Designing an antibody Fv against a glutaredoxin-like protein

The target is a glutaredoxin-like protein from Actinomycetes. The site consists mostly of loops, with some helix and strand residues alongside.

Target sequence: MADSQASTSPQSSDRQAIEVYWRPGCPFCRRLMRALRGSGLTLREVNIWEDAEAAARVRSVADGNETVPTVFIGDRALVNPSSRQVFAAIGHQPPPRLWDRLRGR

Starting Fv: VH: QVQLVQSGAEVKKPGSSVKVSCKASGGTFRNYIMSWVRQAPGQGLEWMGSIAHSYGDANYAQKFQGRVTITADESTSTAYMELSSLRSEDTAVYYCAREPNNALKHWGQGTLVTVSS VL: DIQMTQSPSSVSASVGDRVTITCRASQGIYRALNWYQQKPGKAPKLLIYASSNLQSGVPSRFSGSGSGTDFTLTISSLQPEDFATYYCQQSFNESTFGQGTKVEIK

The two are predicted to dock like this:
């Protein structure tokens, strides 16, 4: 049984928009966005307190709640994901720390 | 119908730990934040921490950092709060409460924890 | 880190009175302010969320207002069942409760 995620999208990675829906003050949002920014991913950050349509989009995938952070990858929604769950969803491996790479030369 | 049912009252000695459970029914567990709030006799409400997801993405009040551990098990829809190094001032009713839309709408019945020698 | 200062600490009132309770945040919290009612031996009950939204099943004599740092809960005509302790709570980043306001019969 093959357990590898061998397939990669034939499409350009430039079209893989990652949308992070957030609100001011949210500690879970801050934690996730820090991790995703540090990984080199290009993020579209959407503040749901300033965008009624954005808030409605979150409610449509979160059982009617404005649960944030919520990450959209195209039509796929991840409600309150960890950074690991986001990376797995897009097939991304963040670069190893520079120290670890120097050790493994 | 949303319902939060907590474990029963406990009597503990100073220096020990207590773990209180809170079983939720109704709604999708991951769409809610579960909070723990305590109330000492004759005192006000004090937030202890919250958990957003079953794999332990918890946020703690600074006062309890290092003594409290909040966990959740999505498969059983149960949240837990463990408080260690108990002191007499930790005697309180401990509540779980569920946060749809950033407000504590649903509350458990409370669990009295008495710390005495 | 956000401190919530609630006043008054108690109020003595008669049935039919208008009661006003205020809550001040130590920094701006937008509209992330909730109000709860608690009766002895019972868990708190949510009254108002996001500063001014009336929770389902709560009588319309309760109302909330404010944004930023200054918030108000108003009971327009006090009823016998409204004698209780009221708490504000900021939900902006960490959940912090005010000290409470006891509304008691005059």
């Amino acid at each position: 049984m093959a357990d590898s995620q061998a397939s990669t999208s034939p499409q350009s990675s430039d079209r893989q928009a990652i949308e992070v829906y957030w609100r001011p003050g949210c500690p879970f949002c801050r934690r996730l966005m820090r991790a995703l920014r540090g990984s080199g991913l290009t993020l579209r950050e959407v503040n749901i307190w300033e965008d009624a349509e954005a808030a409605a989009r979150v409610r449509s995938v979160a059982d009617g709640n404005e649960t944030v952070p919520t990450v959209f990858i195209g039509d796929r929604a991840l409600v309150n994901p960890s950074s690991r769950q986001v990376f797995a969803a897009i097939g991304h491996q963040p670069p190893p720390r520079l120290w670890d790479r120097l050790r493994g030369r | 119908q949303v319902q939060l049912v907590q474990s029963g009252a406990e009597v503990k000695k100073p220096g020990s730990s207590v773990k209180v459970s809170c079983k939720a029914s109704g709604g999708t567990f991951r769409n809610y934040i579960m909070s723990w709030v305590r109330q000492a006799p004759g005192q006000g409400l004090e937030w202890m921490g919250s958990i957003a997801h079953s794999y332990g993405d918890a946020n703690y009040a600074q006062k309890f950092q290092g003594r409290v551990t909040i966990t959740a098990d999505e498969s059983t829809s149960t949240a837990y709060m463990e408080l260690s190094s108990l002191r007499s001032e930790d005697t309180a009713v401990y509540y779980c409460a569920r946060e749809p839309n950033n407000a504590l709408k649903h509350w458990g019945q409370g669990t009295l924890v008495t710390v005495s020698s | 880190d956000i401190q919530m200062t609630q006043s008054p600490s108690s109020v003595s009132a008669s049935v039919g009175d208008r009661v006003t309770i205020t809550c001040r945040a130590s920094q701006g919290i937008y509209r992330a302010l909730n109000w709860y009612q608690q009766k002895p031996g019972k868990a708190p009950k949510l009254l108002i969320y996001a500063s001014s939204n009336l929770q389902s099943g709560v009588p319309s004599r309760f109302s909330g207002s404010g944004s930023g740092t200054d918030f108000t809960l108003t009971i327009s005509s006090l009823q016998p069942e409204d004698f209780a302790t009221y708490y504000c709570q900021q939900s902006f980043n960490e959940s912090t409760f005010g000290q409470g306001t006891k509304v008691e019969i005059k």

All structures and changes in binding described here are computed, not measured. Numbering runs sequentially along each chain. Binder residues are marked heavy or light, and all others belong to the target. Each mutant is made from and compared with the baseline, the best design so far.

The first mutant has N to T at heavy position 31, where asparagine rests against A62 and hydrogen-bonds to T67 through its backbone. The edit is predicted to be affinity-neutral. Threonine keeps both contacts, probably because neither needs the side-chain amide.

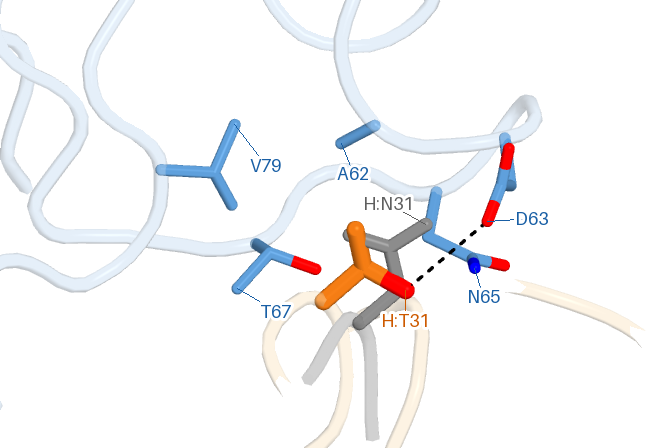
N to T at heavy position 31 near A62 and T67, with the old side chain gray, the new one orange and target residues blue. In every panel, a dashed line is a polar contact in that particular model; the text goes by what most predictions agree on, which may be fewer bonds.

Next is Y to F at heavy position 55, where tyrosine lies against S82. For predicted binding, this is neutral. Phenylalanine only grazes S82, but new contacts from heavy H53 to the N80 backbone and heavy P100 to N65 may compensate.

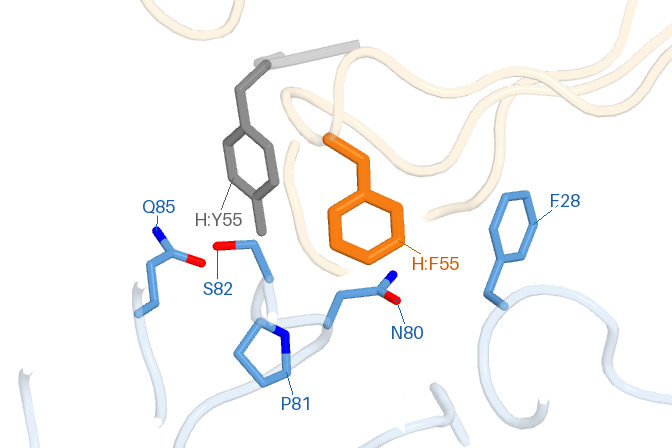
Y to F at heavy position 55, near P81 and S82.

N to G at heavy position 59 removes a side chain that touches P27 and F28. Modelled binding is weaker than the baseline's, so asparagine stays. Glycine makes no lasting contact, suggesting that covering this nonpolar patch matters.

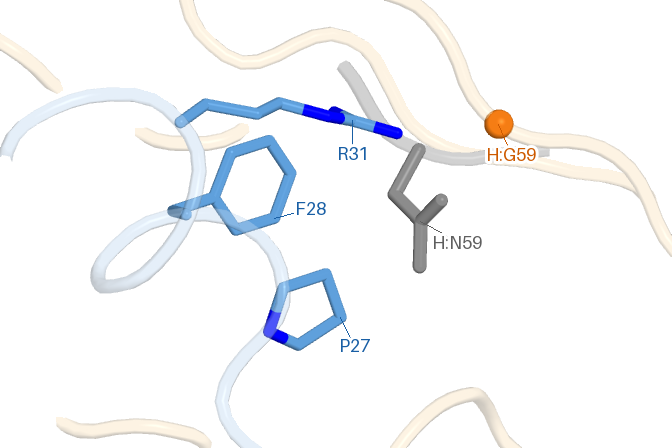
N to G at heavy position 59, near P27 and F28.

D to F at heavy position 57 replaces an aspartate salt-bridged to target R31. With this edit, binding is expected to stay about the same. The ring meets P27, F28 and R31, plausibly trading charge pairing for nonpolar contact.

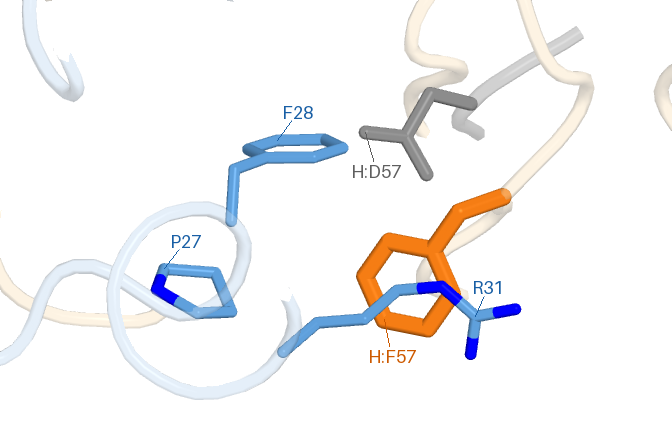
D to F at heavy position 57, near target P27, F28 and R31.

N to R at light position 93 changes a residue sitting against G25. The computed interface becomes neither stronger nor weaker. Arginine hardly reaches G25 and seems to find no partner for its charge, while heavy N31 gains contact with V79 and heavy Y32 bonds to N65.

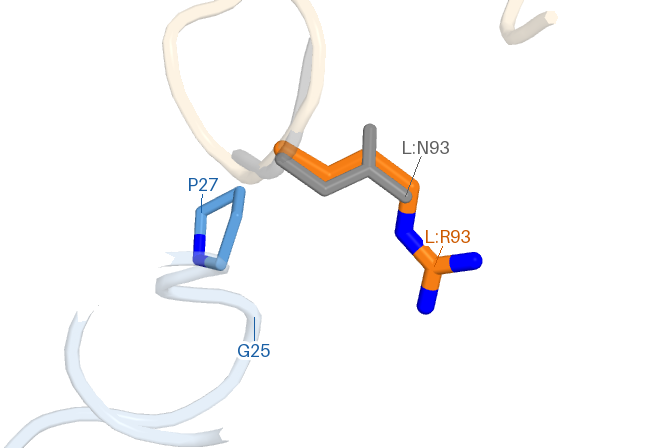
N to R at light position 93, near G25 and P27.

One mutant combines Y to Q at heavy position 32, A to Q at heavy position 58 and N to L at light position 93. The old residues respectively brush N65, bond to target R31 and touch G25. Predicted recognition is unchanged. Heavy Q32 has no steady contact, light L93 still meets G25, and heavy Q58 keeps the bond, probably because it comes from the backbone.

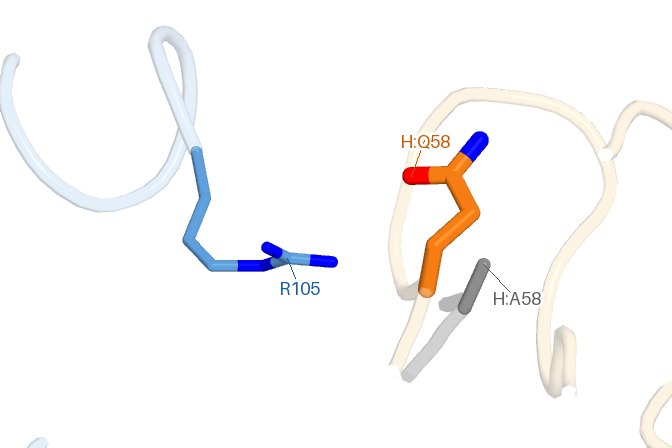
A to Q at heavy position 58, with target R105.

Another combines Y to F at heavy position 55, D to G at heavy position 57 and F to L at light position 92. The old heavy residues meet target S82 and R31, while light F92 covers P24, G25 and W49 and bonds to R23 through its backbone. The set is affinity-neutral in the model. Both heavy positions keep only faint contact, and light L92 loses just P24. The salt bridge to target R31 thus appears dispensable.

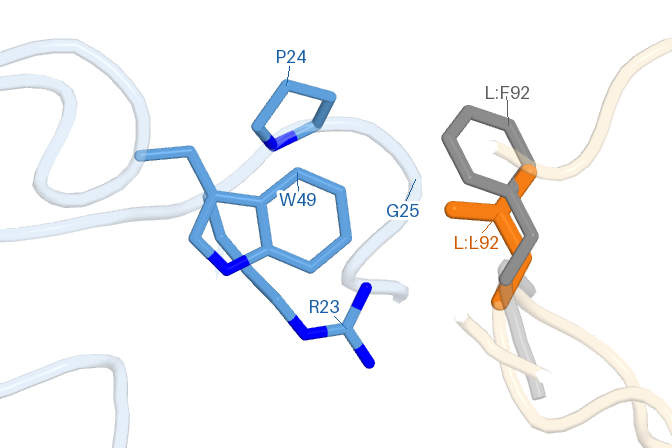
F to L at light position 92, near R23, P24, G25 and W49.

N to S at heavy position 101 shortens a residue that hydrogen-bonds to the E66 backbone. The predicted effect on binding is neutral. Serine makes the same bond, so a hydroxyl apparently serves as well as an amide. Heavy N31 also picks up V79, and heavy P100 picks up N65.

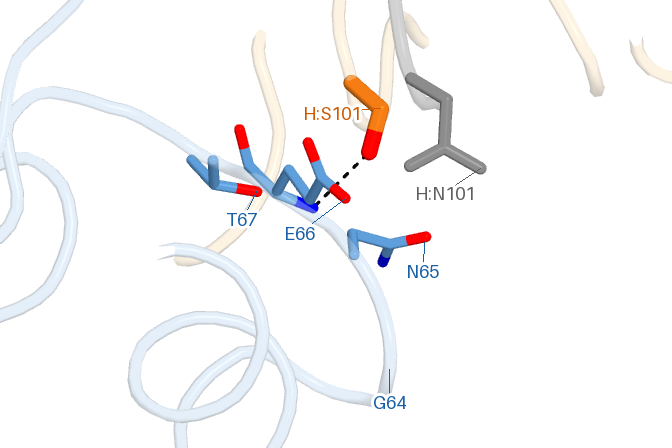
N to S at heavy position 101, near N65 and E66.

Y to W at heavy position 32 enlarges a ring that just brushes N65. Computed binding is on par with the baseline, still the starting design. Tryptophan only skims N80, so its extra surface probably goes unused.

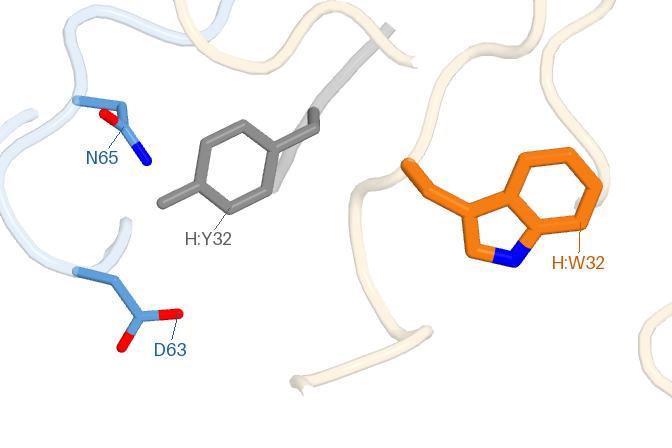
Y to W at heavy position 32, near D63 and N65.

N to G at heavy position 31 strips the side chain from the residue contacting A62 and T67. Binding is predicted to improve, and this mutant becomes the baseline. The glycine backbone bonds to N80 instead, heavy Y32 hydrogen-bonds to D63, and heavy H53 meets S82. Glycine's flexibility may let the loop settle differently.

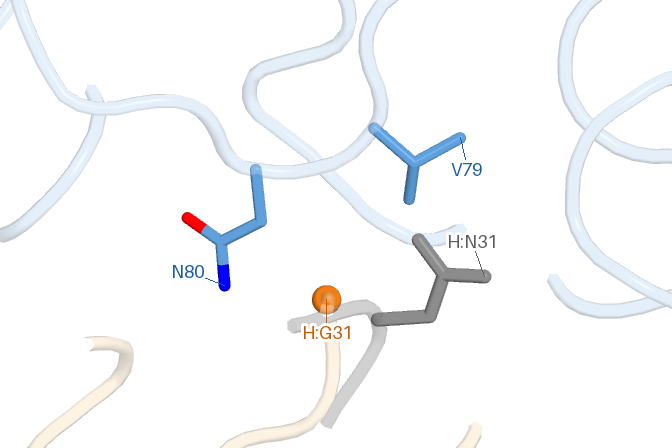
N to G at heavy position 31 near V79 and N80, with the old binder laid onto the new pose.

N to Y at heavy position 102 replaces a hydrogen-bond partner of R23. The modelled interface becomes weaker, and the edit is dropped. Tyrosine leans on R23 without that bond, heavy N59 loses F28, and heavy N101 loses a hydrogen bond to N65. In this setting the larger ring may disturb the surrounding fit.

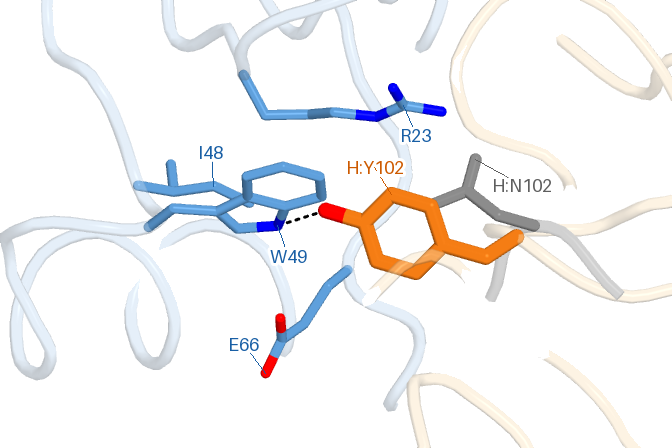
N to Y at heavy position 102, near R23, W49 and E66.

The next mutant has G to L at heavy position 31, P to F at heavy position 100 and F to Y at light position 92. Beforehand, glycine bonds to N80, proline touches N65, and phenylalanine meets R23, P24, G25 and W49. Predicted recognition is better, and all three edits enter the baseline. Heavy L31 nestles against A62, D63 and V79 with a backbone bond to T67, heavy F100 covers G64 and N65, and light Y92 keeps the old contacts. Heavy H53 leaves S82, and heavy N101 now holds N65 through its backbone alone. Added nonpolar packing may explain the gain, but no single edit can be credited.

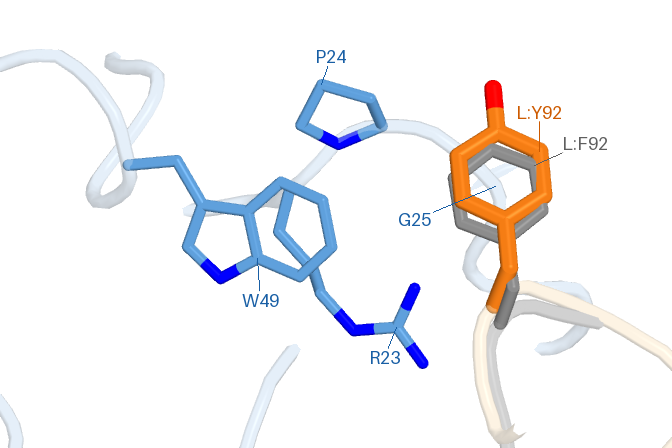
F to Y at light position 92, near R23, P24, G25 and W49.

Y to S at heavy position 55 removes the ring lying against S82. The edit is predicted to enhance affinity and joins the baseline. Serine touches P81 and S82, heavy S54 hydrogen-bonds to Q85 and the V79 backbone, and heavy T28 takes over D63 from heavy Y32. Heavy L31 loses its T67 bond. Since phenylalanine here made no clear difference, small size probably helps, letting the loop draw closer.

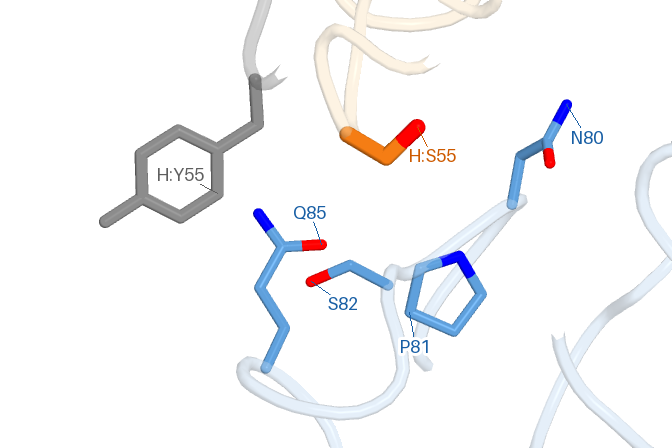
Y to S at heavy position 55 near P81, S82 and Q85, with the old binder laid onto the new pose.

N to Y at heavy position 102 now comes with Y to F at light position 92 and N to D at light position 93. Heavy N102 bonds to R23, light Y92 meets R23 through G25 and W49, and light N93 skims target G25, P27 and R30. For predicted binding the set is neutral, and the baseline stands. Heavy Y102 touches R23 and hydrogen-bonds to W49 and E66, and light F92 keeps the same contacts. Light D93 gains a salt bridge to target R30 as light E94 loses its own, so gains and losses may cancel. The fit of heavy Y102 seems to depend on its surroundings.

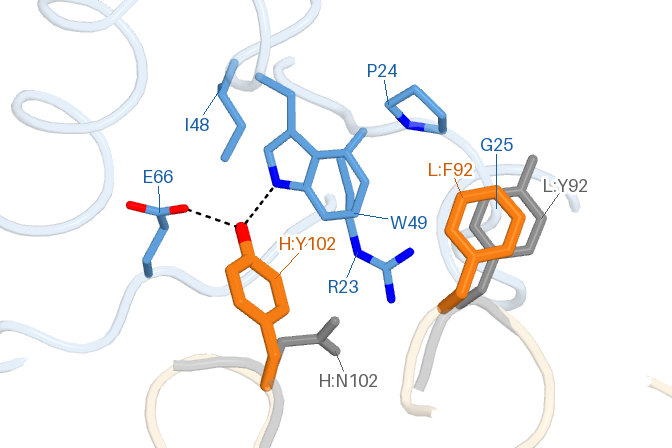
Y to F at light position 92 and N to Y at heavy position 102, near R23, W49 and E66.

T to N at heavy position 28 alters a hydrogen-bond partner of D63. Modelled binding matches the baseline's, and threonine stays. Asparagine scarcely reaches D63, suggesting that the bond contributes little.

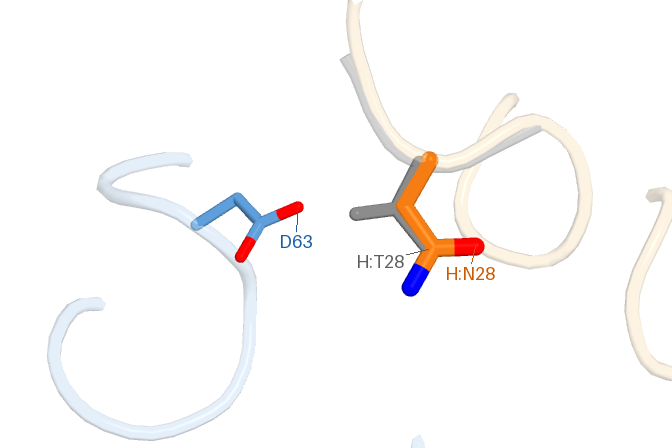
T to N at heavy position 28, near D63.

A light-chain mutant has Y to D at position 30, Y to W at position 92 and E to Y at position 94. Both tyrosines touch P24 and W49, while the glutamate touches P27 and salt-bridges target R30. Binding is expected to stay about the same, and none is kept. Light D30 retains only W49, light W92 preserves its position's contacts, and light Y94 retains only P27. A new hydrogen bond from light N93 to target R30 may offset the lost bridge.

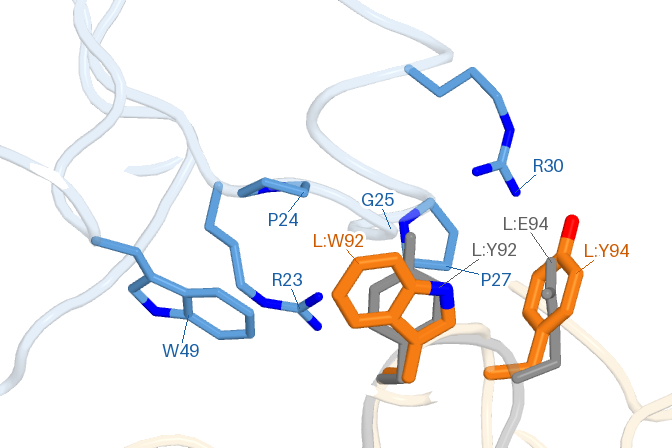
Y to W at light position 92 and E to Y at light position 94, near target P27, R30 and W49.

R to H at heavy position 30 changes a residue with no steady target contact. The computed interface is neither stronger nor weaker, so arginine stays. Histidine just brushes V79, D63 switches from heavy T28 to heavy Y32, and bonds from heavy S54 to N80 and heavy E99 to N65 disappear. The position is probably peripheral.

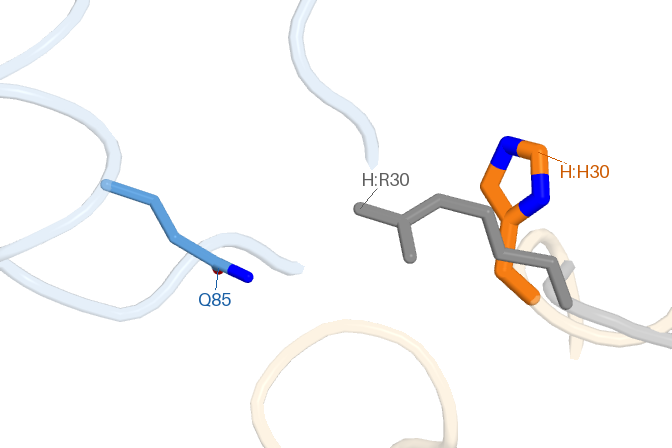
R to H at heavy position 30, with target Q85.

The best design carries N to L at heavy position 31, Y to S at heavy position 55, P to F at heavy position 100 and F to Y at light position 92. Its predicted binding is far better than that of the starting design, and its interface is modelled with confidence.

Final Fv: VH: QVQLVQSGAEVKKPGSSVKVSCKASGGTFRLYIMSWVRQAPGQGLEWMGSIAHSSGDANYAQKFQGRVTITADESTSTAYMELSSLRSEDTAVYYCAREFNNALKHWGQGTLVTVSS VL: DIQMTQSPSSVSASVGDRVTITCRASQGIYRALNWYQQKPGKAPKLLIYASSNLQSGVPSRFSGSGSGTDFTLTISSLQPEDFATYYCQQSYNESTFGQGTKVEIK

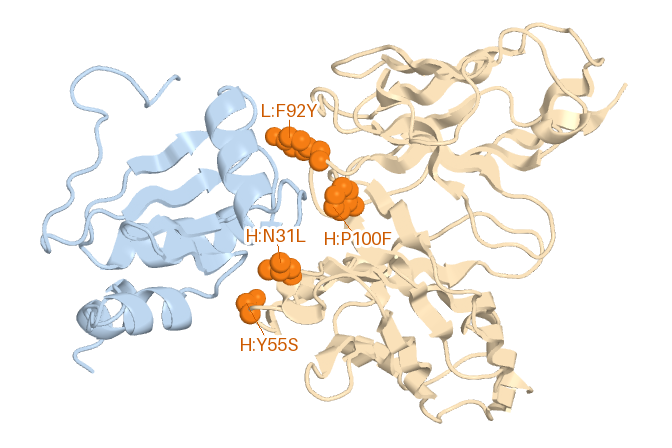
The final complex, with the target pale blue, the binder pale orange and side chains that differ from the start as orange spheres.

Against this target, the predictions favor a small serine over a ring at heavy position 55, beside P81 and S82. They favor leucine at heavy 31, against A62, D63 and V79, together with phenylalanine at heavy 100, over G64 and N65, and tyrosine at light 92, though only as a tested set. Glycine at heavy 31 also improves on asparagine. Light 92 holds R23 through its backbone and covers G25 and W49 with every aromatic or leucine side chain tried, while the salt bridges to target R30 and R31 look replaceable. The predictions favor keeping asparagine at heavy 59 against F28 and at heavy 102 against R23, avoiding glycine at the former and tyrosine as a lone edit at the latter.